# Antibody recognition of a Deinococcus DUF104 protein

The target is a DUF104 domain-containing protein from Deinococcus, and the sequence shown may be one domain of it. The site spans one face of a helix and the neighbouring strands and loops.

Target sequence: MVLKTEVYRGKTIEVRAVAAHEPEVVGSGVVGSMVEVLIDGQATAGPQPLPTLDVMEIYLQSARNHIDHTQ

Starting antibody Fv: VH: EVQLLESGGGLVQPGGSLRLSCAASGFYGIFDYENWVRQAPGKGLEWVSSIAILSGITYYADSLKGRFTISRDNSKNTLYLQMNSLRAEDTAVYYCARSRVLYIYIWGQGTLVTVSS VL: QSVLTQPPSASGTPGQRVTISCTGTSSNVDALKSVSWYQQLPGTAPKLLIYGNSLRPSGVPNRFSGSKSGTSASLAISGLRSEDFADYYCGTFDSSGWSQVFGGGTRLEIK

In silico complex, binder last:
Amino acid sequence: MVLKTEVYRGKTIEVRAVAAHEPEVVGSGVVGSMVEVLIDGQATAGPQPLPTLDVMEIYLQSARNHIDHTQ
Amino acid sequence: EVQLLESGGGLVQPGGSLRLSCAASGFYGIFDYENWVRQAPGKGLEWVSSIAILSGITYYADSLKGRFTISRDNSKNTLYLQMNSLRAEDTAVYYCARSRVLYIYIWGQGTLVTVSS
Amino acid sequence: QSVLTQPPSASGTPGQRVTISCTGTSSNVDALKSVSWYQQLPGTAPKLLIYGNSLRPSGVPNRFSGSKSGTSASLAISGLRSEDFADYYCGTFDSSGWSQVFGGGTRLEIK
Repeated sequence: MVLKTEVYRGKTIEVRAVAAHEPEVVGSGVVGSMVEVLIDGQATAGPQPLPTLDVMEIYLQSARNHIDHTQ
Repeated sequence: EVQLLESGGGLVQPGGSLRLSCAASGFYGIFDYENWVRQAPGKGLEWVSSIAILSGITYYADSLKGRFTISRDNSKNTLYLQMNSLRAEDTAVYYCARSRVLYIYIWGQGTLVTVSS
Repeated sequence: QSVLTQPPSASGTPGQRVTISCTGTSSNVDALKSVSWYQQLPGTAPKLLIYGNSLRPSGVPNRFSGSKSGTSASLAISGLRSEDFADYYCGTFDSSGWSQVFGGGTRLEIK
């Protein structure tokens, strides 16, 4: 499930909910408690915590910073 | 799995220079940063600097800007901290640390820097 | 000063529950957006206990729990054991400096 999509300098940034972690990941997390961030469909790091609105902006800004520095 | 090993600490005189290294292993992606965090003897943790591993963007604590330079050689998977104009208050254990955007998830063992006459 | 305030010490006896607080300032809009906790055993490097306010990484026992309310976060340790003698640091991300920020640390004594 895509929670946020942004087109930034010709690249597509997506924040997507991921399935629950495997049973060996001990925690208070629930199904859909994690996201992954993708640039042009490529996820290059493991899942991140499910964002509040303020945290969502941090994820988007991190992706924009990457795009700006690697183009 | 990610592992981090610092080296290059030692005794140096005030005004001197020292370069720390951190050998890393394991995968990283666009949300991975490498950090230097220091801890003066008997004191708490103090963030020094970070670098976004893939993009190369660097960040520094305000009080240390201009004296310390973080860099990374991705072909060697090695992080560096160049420390110049060292002062007694820079005496600390320096940790290499791997973080996501929001939190540190792996720490190295630390390397001791002592700045003393 | 530190953006995050912790008590300098805490204590408990084996089997008890102890909590350690971490308080941000009301003037820092995002001081506690996402709180992490780190354990530092004597003579060792810190290790991650809690991230995202309440999530545990693989390998951290569920007797460690985190919570957040307003500008305050808490680490709770239930079933206290002698190996829990350590310094505990809260941490947060500061988007204005794109930086990690730590509390001053709390030394937990087991009596």

Numbering runs sequentially along each chain. All structures and outcomes here are computed, with each edit's effect judged from a predicted interface and not from measurement. Each variant is built on and compared with the baseline, the best design so far.

## Heavy-chain V101Y

With V101Y in CDR-H3, the Fv is a far poorer predicted binder. The valine only grazes target Ile58 and Ser62, and the tyrosine variant has no reliable docked position. A large ring probably cannot fit so close to the helix.

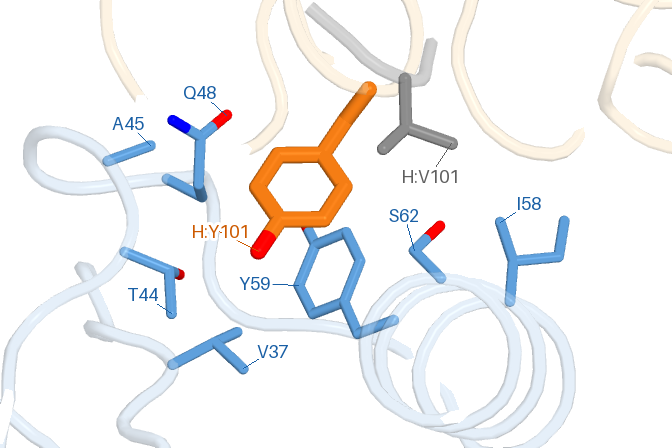
Heavy-chain V101Y near target Ile58, Tyr59 and Ser62, with the old side chain gray, the new one orange and target residues blue. In every panel, a dashed line is a polar contact in that particular model; only those that persist from model to model count as bonds in the text.

## Light-chain F93V

F93V in CDR-L3 gives a poorer predicted binder. The phenylalanine rests against target Ile58, whereas with valine the complex cannot be placed with confidence. Valine is also hydrophobic but may be too short.

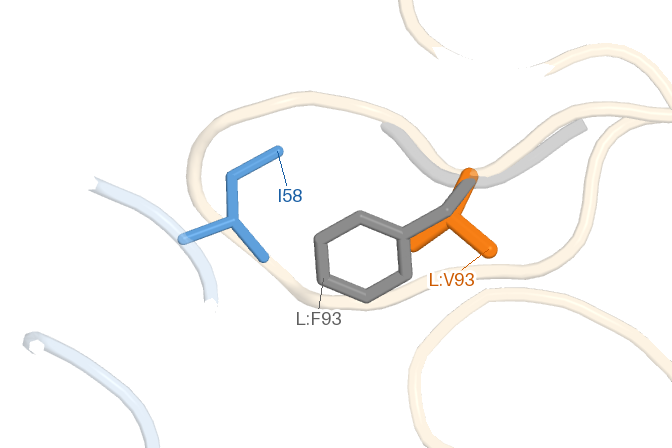
Light-chain F93V with target Ile58.

## Heavy-chain A52E

A52E in CDR-H2 makes a better predicted binder and enters the baseline. Alanine has no lasting target contact, but glutamate lies against target His66 and hydrogen-bonds to it, a natural pairing of carboxylate and imidazole. Heavy-chain Ile30 also gains contact with target Gln42.

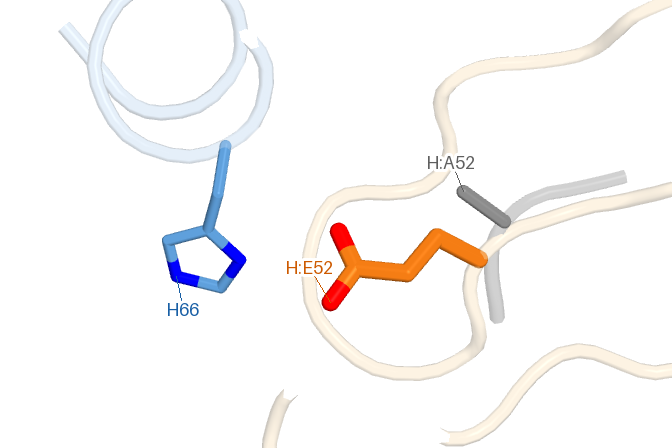
Heavy-chain A52E with target His66.

## Light-chain S54R

Predicted binding is about the same after S54R in CDR-L2, so the baseline stands. Serine brushes target Val26 and Val30, and arginine merely brushes target Ser28, suggesting a peripheral position.

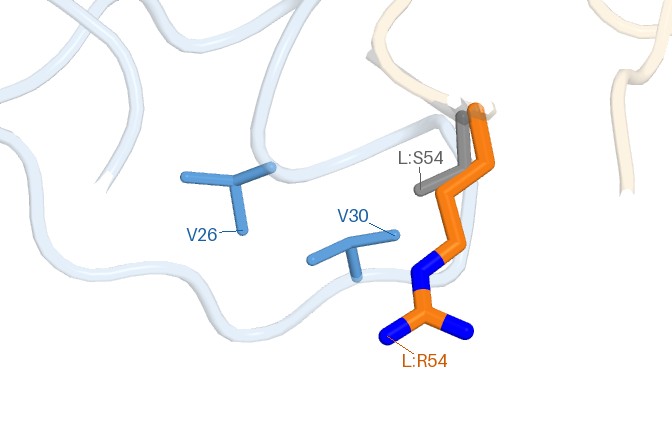
Light-chain S54R with target Val26 and Val30.

## Heavy-chain I57A + R100K

Together, I57A in CDR-H2 and R100K in CDR-H3 yield a far better predicted binder, and both are carried forward. Alanine keeps isoleucine's contact with target His69. Arginine only skims target Ala45, Gly46 and Gln48, while lysine settles against Gln48 and hydrogen-bonds to the Ala45 backbone. Its compact ammonium group may suit that spot, but neither edit can be credited alone.

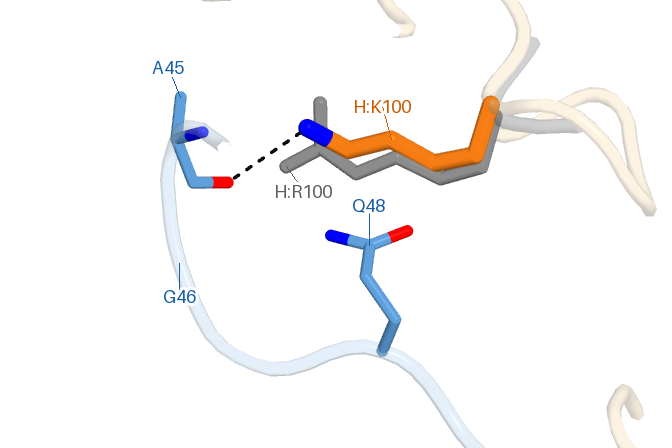
Heavy-chain R100K with target Ala45, Gly46 and Gln48.

## Heavy-chain E52D

The E52D variant is a far poorer predicted binder. Glutamate's bond and packing with target His66 disappear, and heavy-chain Ile30 loses target Ile39, Gln42 and Ala43. Aspartate has the same charge, so its shorter reach is the likely problem.

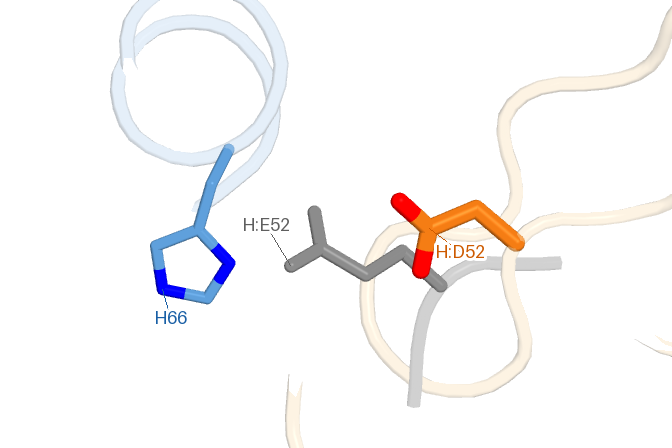
Heavy-chain E52D with target His66.

## Heavy-chain L54T

L54T in CDR-H2 leaves predicted binding essentially unchanged and is not kept. Leucine lightly touches target Gln42 and His66, and threonine only His66. Neither seems to contribute much.

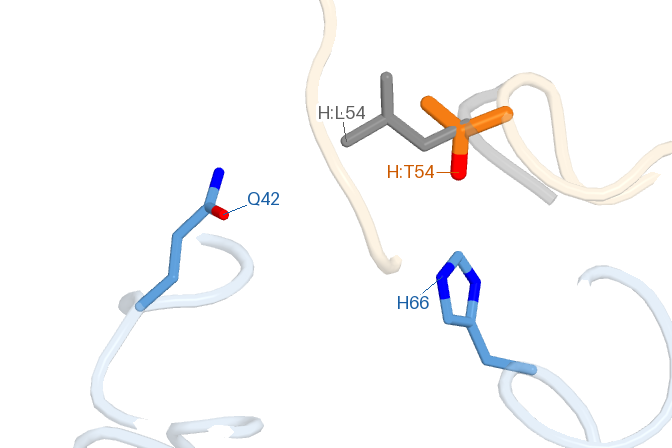
Heavy-chain L54T with target Gln42 and His66.

## Light-chain F93S

Introducing F93S produces a poorer predicted binder. Contact with target Ile58 is lost, along with the hydrogen bond from heavy-chain Tyr33 to target Ser62. As with valine, a small side chain apparently cannot replace the ring.

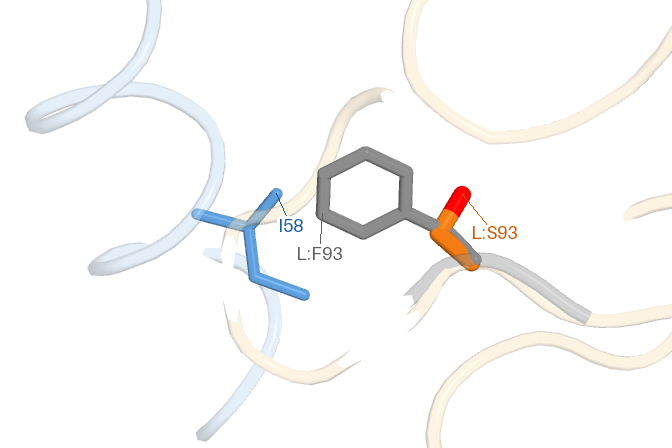
Light-chain F93S with target Ile58.

## Heavy-chain A57T

A57T turns the baseline into a far poorer predicted binder. Alanine sits against target His69, which threonine scarcely touches, and heavy-chain Ile30 loses target Ile39, Gln42 and Ala43. Since the larger isoleucine also made the His69 contact, the polar hydroxyl is a likelier cause than size.

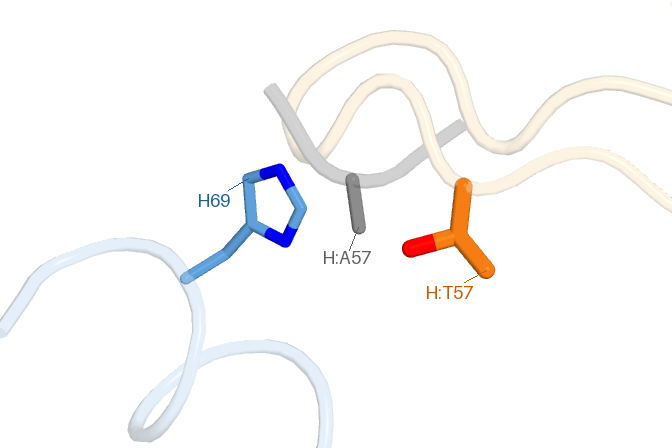
Heavy-chain A57T with target His69.

## Heavy-chain F31L

A better predicted binder results from F31L in CDR-H1, which joins the baseline. Leucine retains phenylalanine's contacts with target Val37, Thr44 and Ser62 but gives up Tyr59 and Ala63. Heavy-chain Tyr59 gains a hydrogen bond to target Asn65 and light-chain Leu55 meets target Met34, while heavy-chain Tyr33 loses its bond to target Ser62. The smaller hydrophobic side chain may let the Fv seat more comfortably.

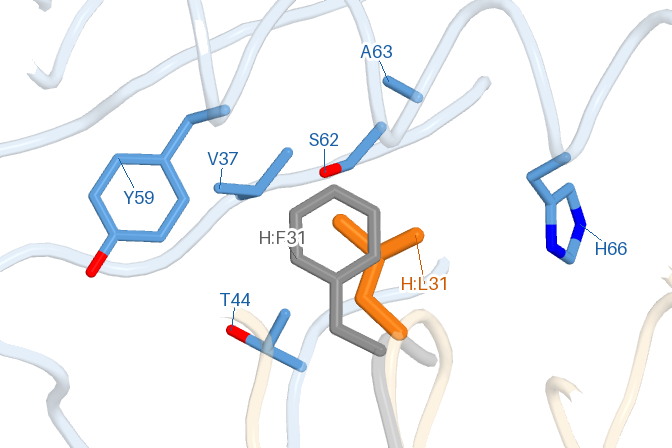
Heavy-chain F31L with target Val37, Thr44, Tyr59, Ser62, Ala63 and His66.

## Heavy-chain S55L

S55L in CDR-H2 gives a far poorer predicted binder. Serine touches target His66, and leucine extends this to His69 and Thr70. However, heavy-chain Phe27 loses target Ala45, and heavy-chain Ile30 loses target Ile39 and Gln42. Added bulk at the helix may lever CDR-H1 away.

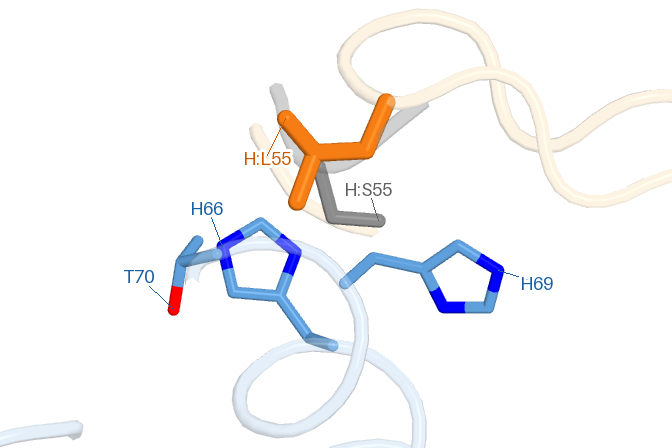
Heavy-chain S55L with target His66, His69 and Thr70.

## Light-chain K33L

With K33L in CDR-L1, the Fv is neither a better nor a poorer predicted binder, and lysine stays. Both side chains lie against target Asp54, so the opposite charges appear to add little.

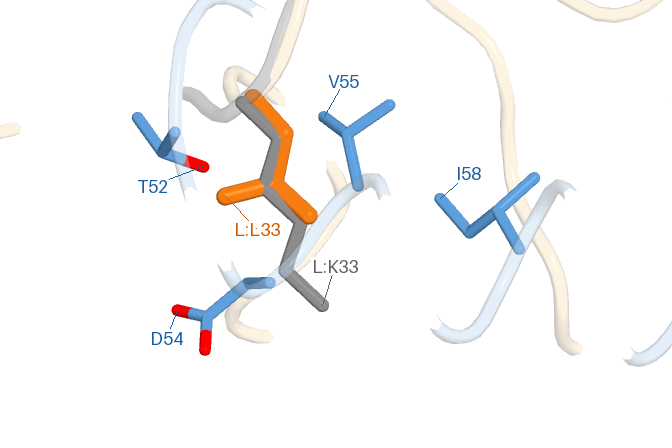
Light-chain K33L with target Thr52, Asp54, Val55 and Ile58.

## Heavy-chain Y33G

Y33G in CDR-H1 makes a far poorer predicted binder. Tyrosine now only grazes target Ser62, yet glycine leaves the docking uncertain. So slight a contact does not explain the loss; the ring may support the surrounding antibody loops.

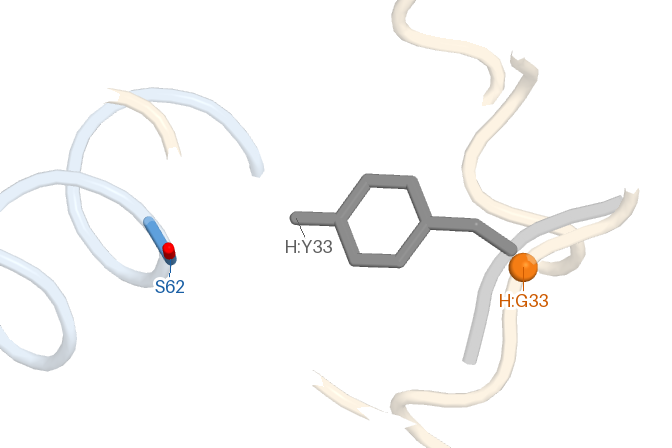
Heavy-chain Y33G, with the variant laid onto the earlier design's pose beside target Ser62.

## Heavy-chain V101G

The Fv carrying V101G is a far poorer predicted binder. In this baseline valine nestles against target Tyr59 and Ser62, and without it no dependable pose emerges. Glycine removes that surface and may loosen the loop. Taken with the tyrosine result, this suggests a narrow size preference.

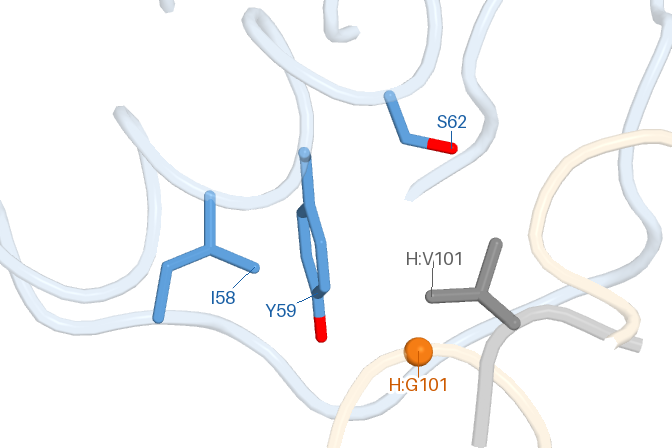
Heavy-chain V101G with target Ile58, Tyr59 and Ser62.

## Heavy-chain F27Y

F27Y in CDR-H1 makes no real difference to predicted binding and is not adopted. Phenylalanine touches target Ala45, while tyrosine has no consistent partner, so this contact seems dispensable.

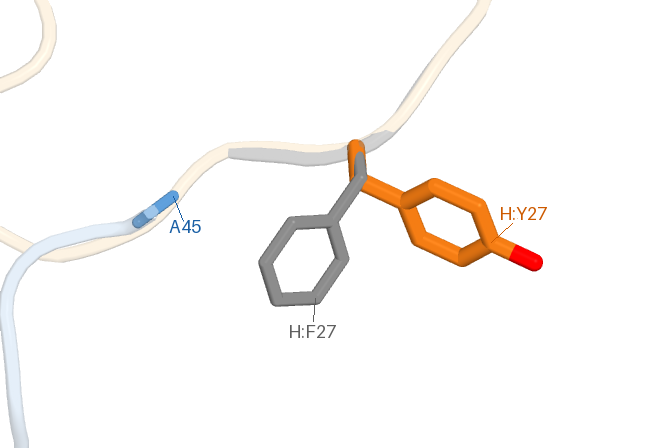
Heavy-chain F27Y with target Ala45.

## Heavy-chain E52G

A far poorer predicted binder comes from E52G. Glycine cannot bond to or cover target His66 as glutamate does. Heavy-chain Ile30 gains a backbone hydrogen bond with target Thr44 but loses target Ile39 and Gln42, again suggesting that glutamate helps hold CDR-H1 in place.

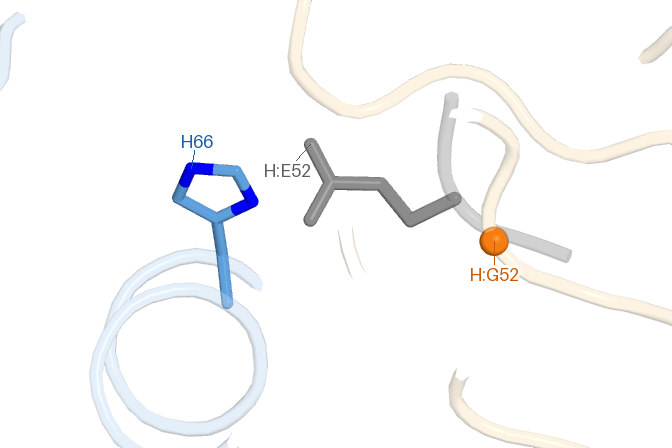
Heavy-chain E52G with target His66.

## Heavy-chain E52D + L102E

Combining E52D with L102E in CDR-H3 yields a far poorer predicted binder. Here aspartate does hydrogen-bond to target His66, though without glutamate's packing. At position 102, leucine covers target Val55, Ile58 and Tyr59, while glutamate keeps only Tyr59, adding a hydrogen bond to it. A charge probably suits this hydrophobic patch badly, but E52D is very costly alone, so the effect of L102E remains unresolved.

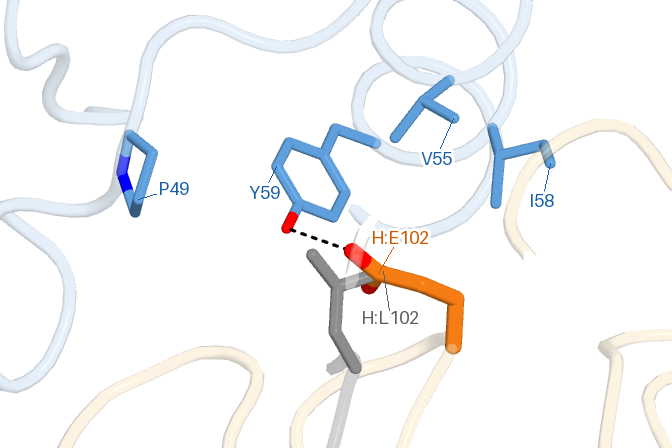
Heavy-chain L102E with target Pro49, Val55, Ile58 and Tyr59.

## Heavy-chain A57V + light-chain F93W

Heavy-chain A57V with light-chain F93W is a comparable predicted binder, and the baseline is retained. Valine preserves alanine's contact with target His69, and tryptophan preserves phenylalanine's with target Ile58. Valine resembles threonine in shape, which supports polarity as threonine's drawback, although the paired edits could offset each other.

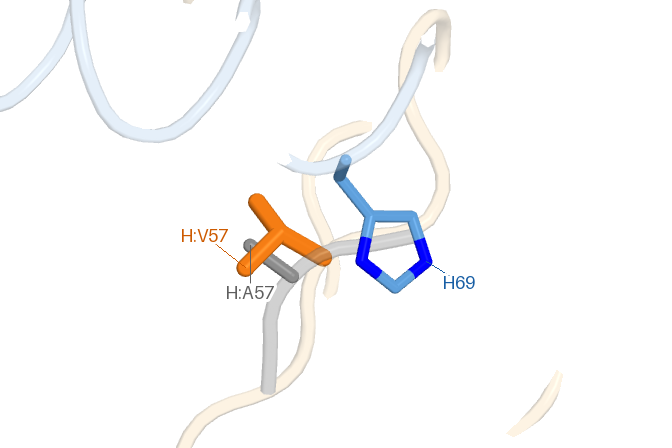
Heavy-chain A57V with target His69.

## The resulting Fv

The best design carries heavy-chain F31L + A52E + I57A + R100K and an unchanged light chain. It is a far better predicted binder than the starting Fv, with a confidently modelled interface.

Final sequences: VH: EVQLLESGGGLVQPGGSLRLSCAASGFYGILDYENWVRQAPGKGLEWVSSIEILSGATYYADSLKGRFTISRDNSKNTLYLQMNSLRAEDTAVYYCARSKVLYIYIWGQGTLVTVSS VL: QSVLTQPPSASGTPGQRVTISCTGTSSNVDALKSVSWYQQLPGTAPKLLIYGNSLRPSGVPNRFSGSKSGTSASLAISGLRSEDFADYYCGTFDSSGWSQVFGGGTRLEIK

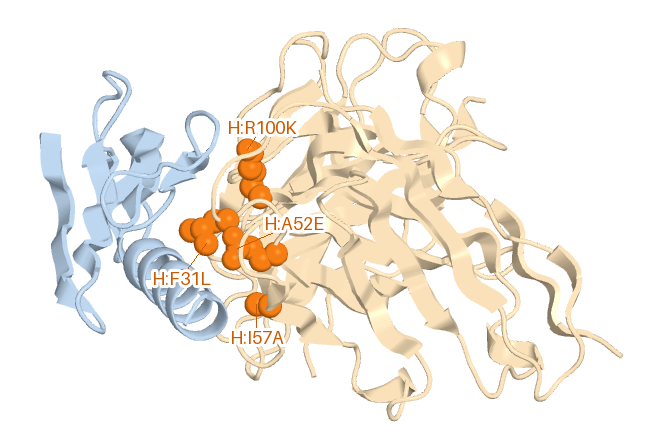
The whole final complex, with the target pale blue, the binder pale orange and side chains that differ from the start as orange spheres.

## What this target wants from a binder

The predictions favor hydrophobic cover for the target helix around Val55, Ile58 and Tyr59, supplied by heavy-chain Val101 and Leu102 and an aromatic ring at light-chain 93. Further along, they favor glutamate at heavy-chain 52 for target His66, a small serine at heavy-chain 55, and a nonpolar residue at heavy-chain 57 for target His69.

Toward the target's strands and loop, the preferred arrangement has heavy-chain Ile30 against target Ile39 through Thr44, and leucine at heavy-chain 31 against target Val37, Thr44 and Ser62. Heavy-chain Lys100 bonds to the target Ala45 backbone, though its benefit is seen only together with Ala57. Heavy-chain Tyr33 is worth keeping despite its slight contact.

The predictions disfavor shortening heavy-chain Glu52, bulk at heavy-chain 55, threonine at heavy-chain 57, glycine at heavy-chain 33, either glycine or tyrosine at heavy-chain 101, and small residues at light-chain 93. Extra contact at one position is a poor trade when it comes with CDR-H1 losing its hold on the target loop.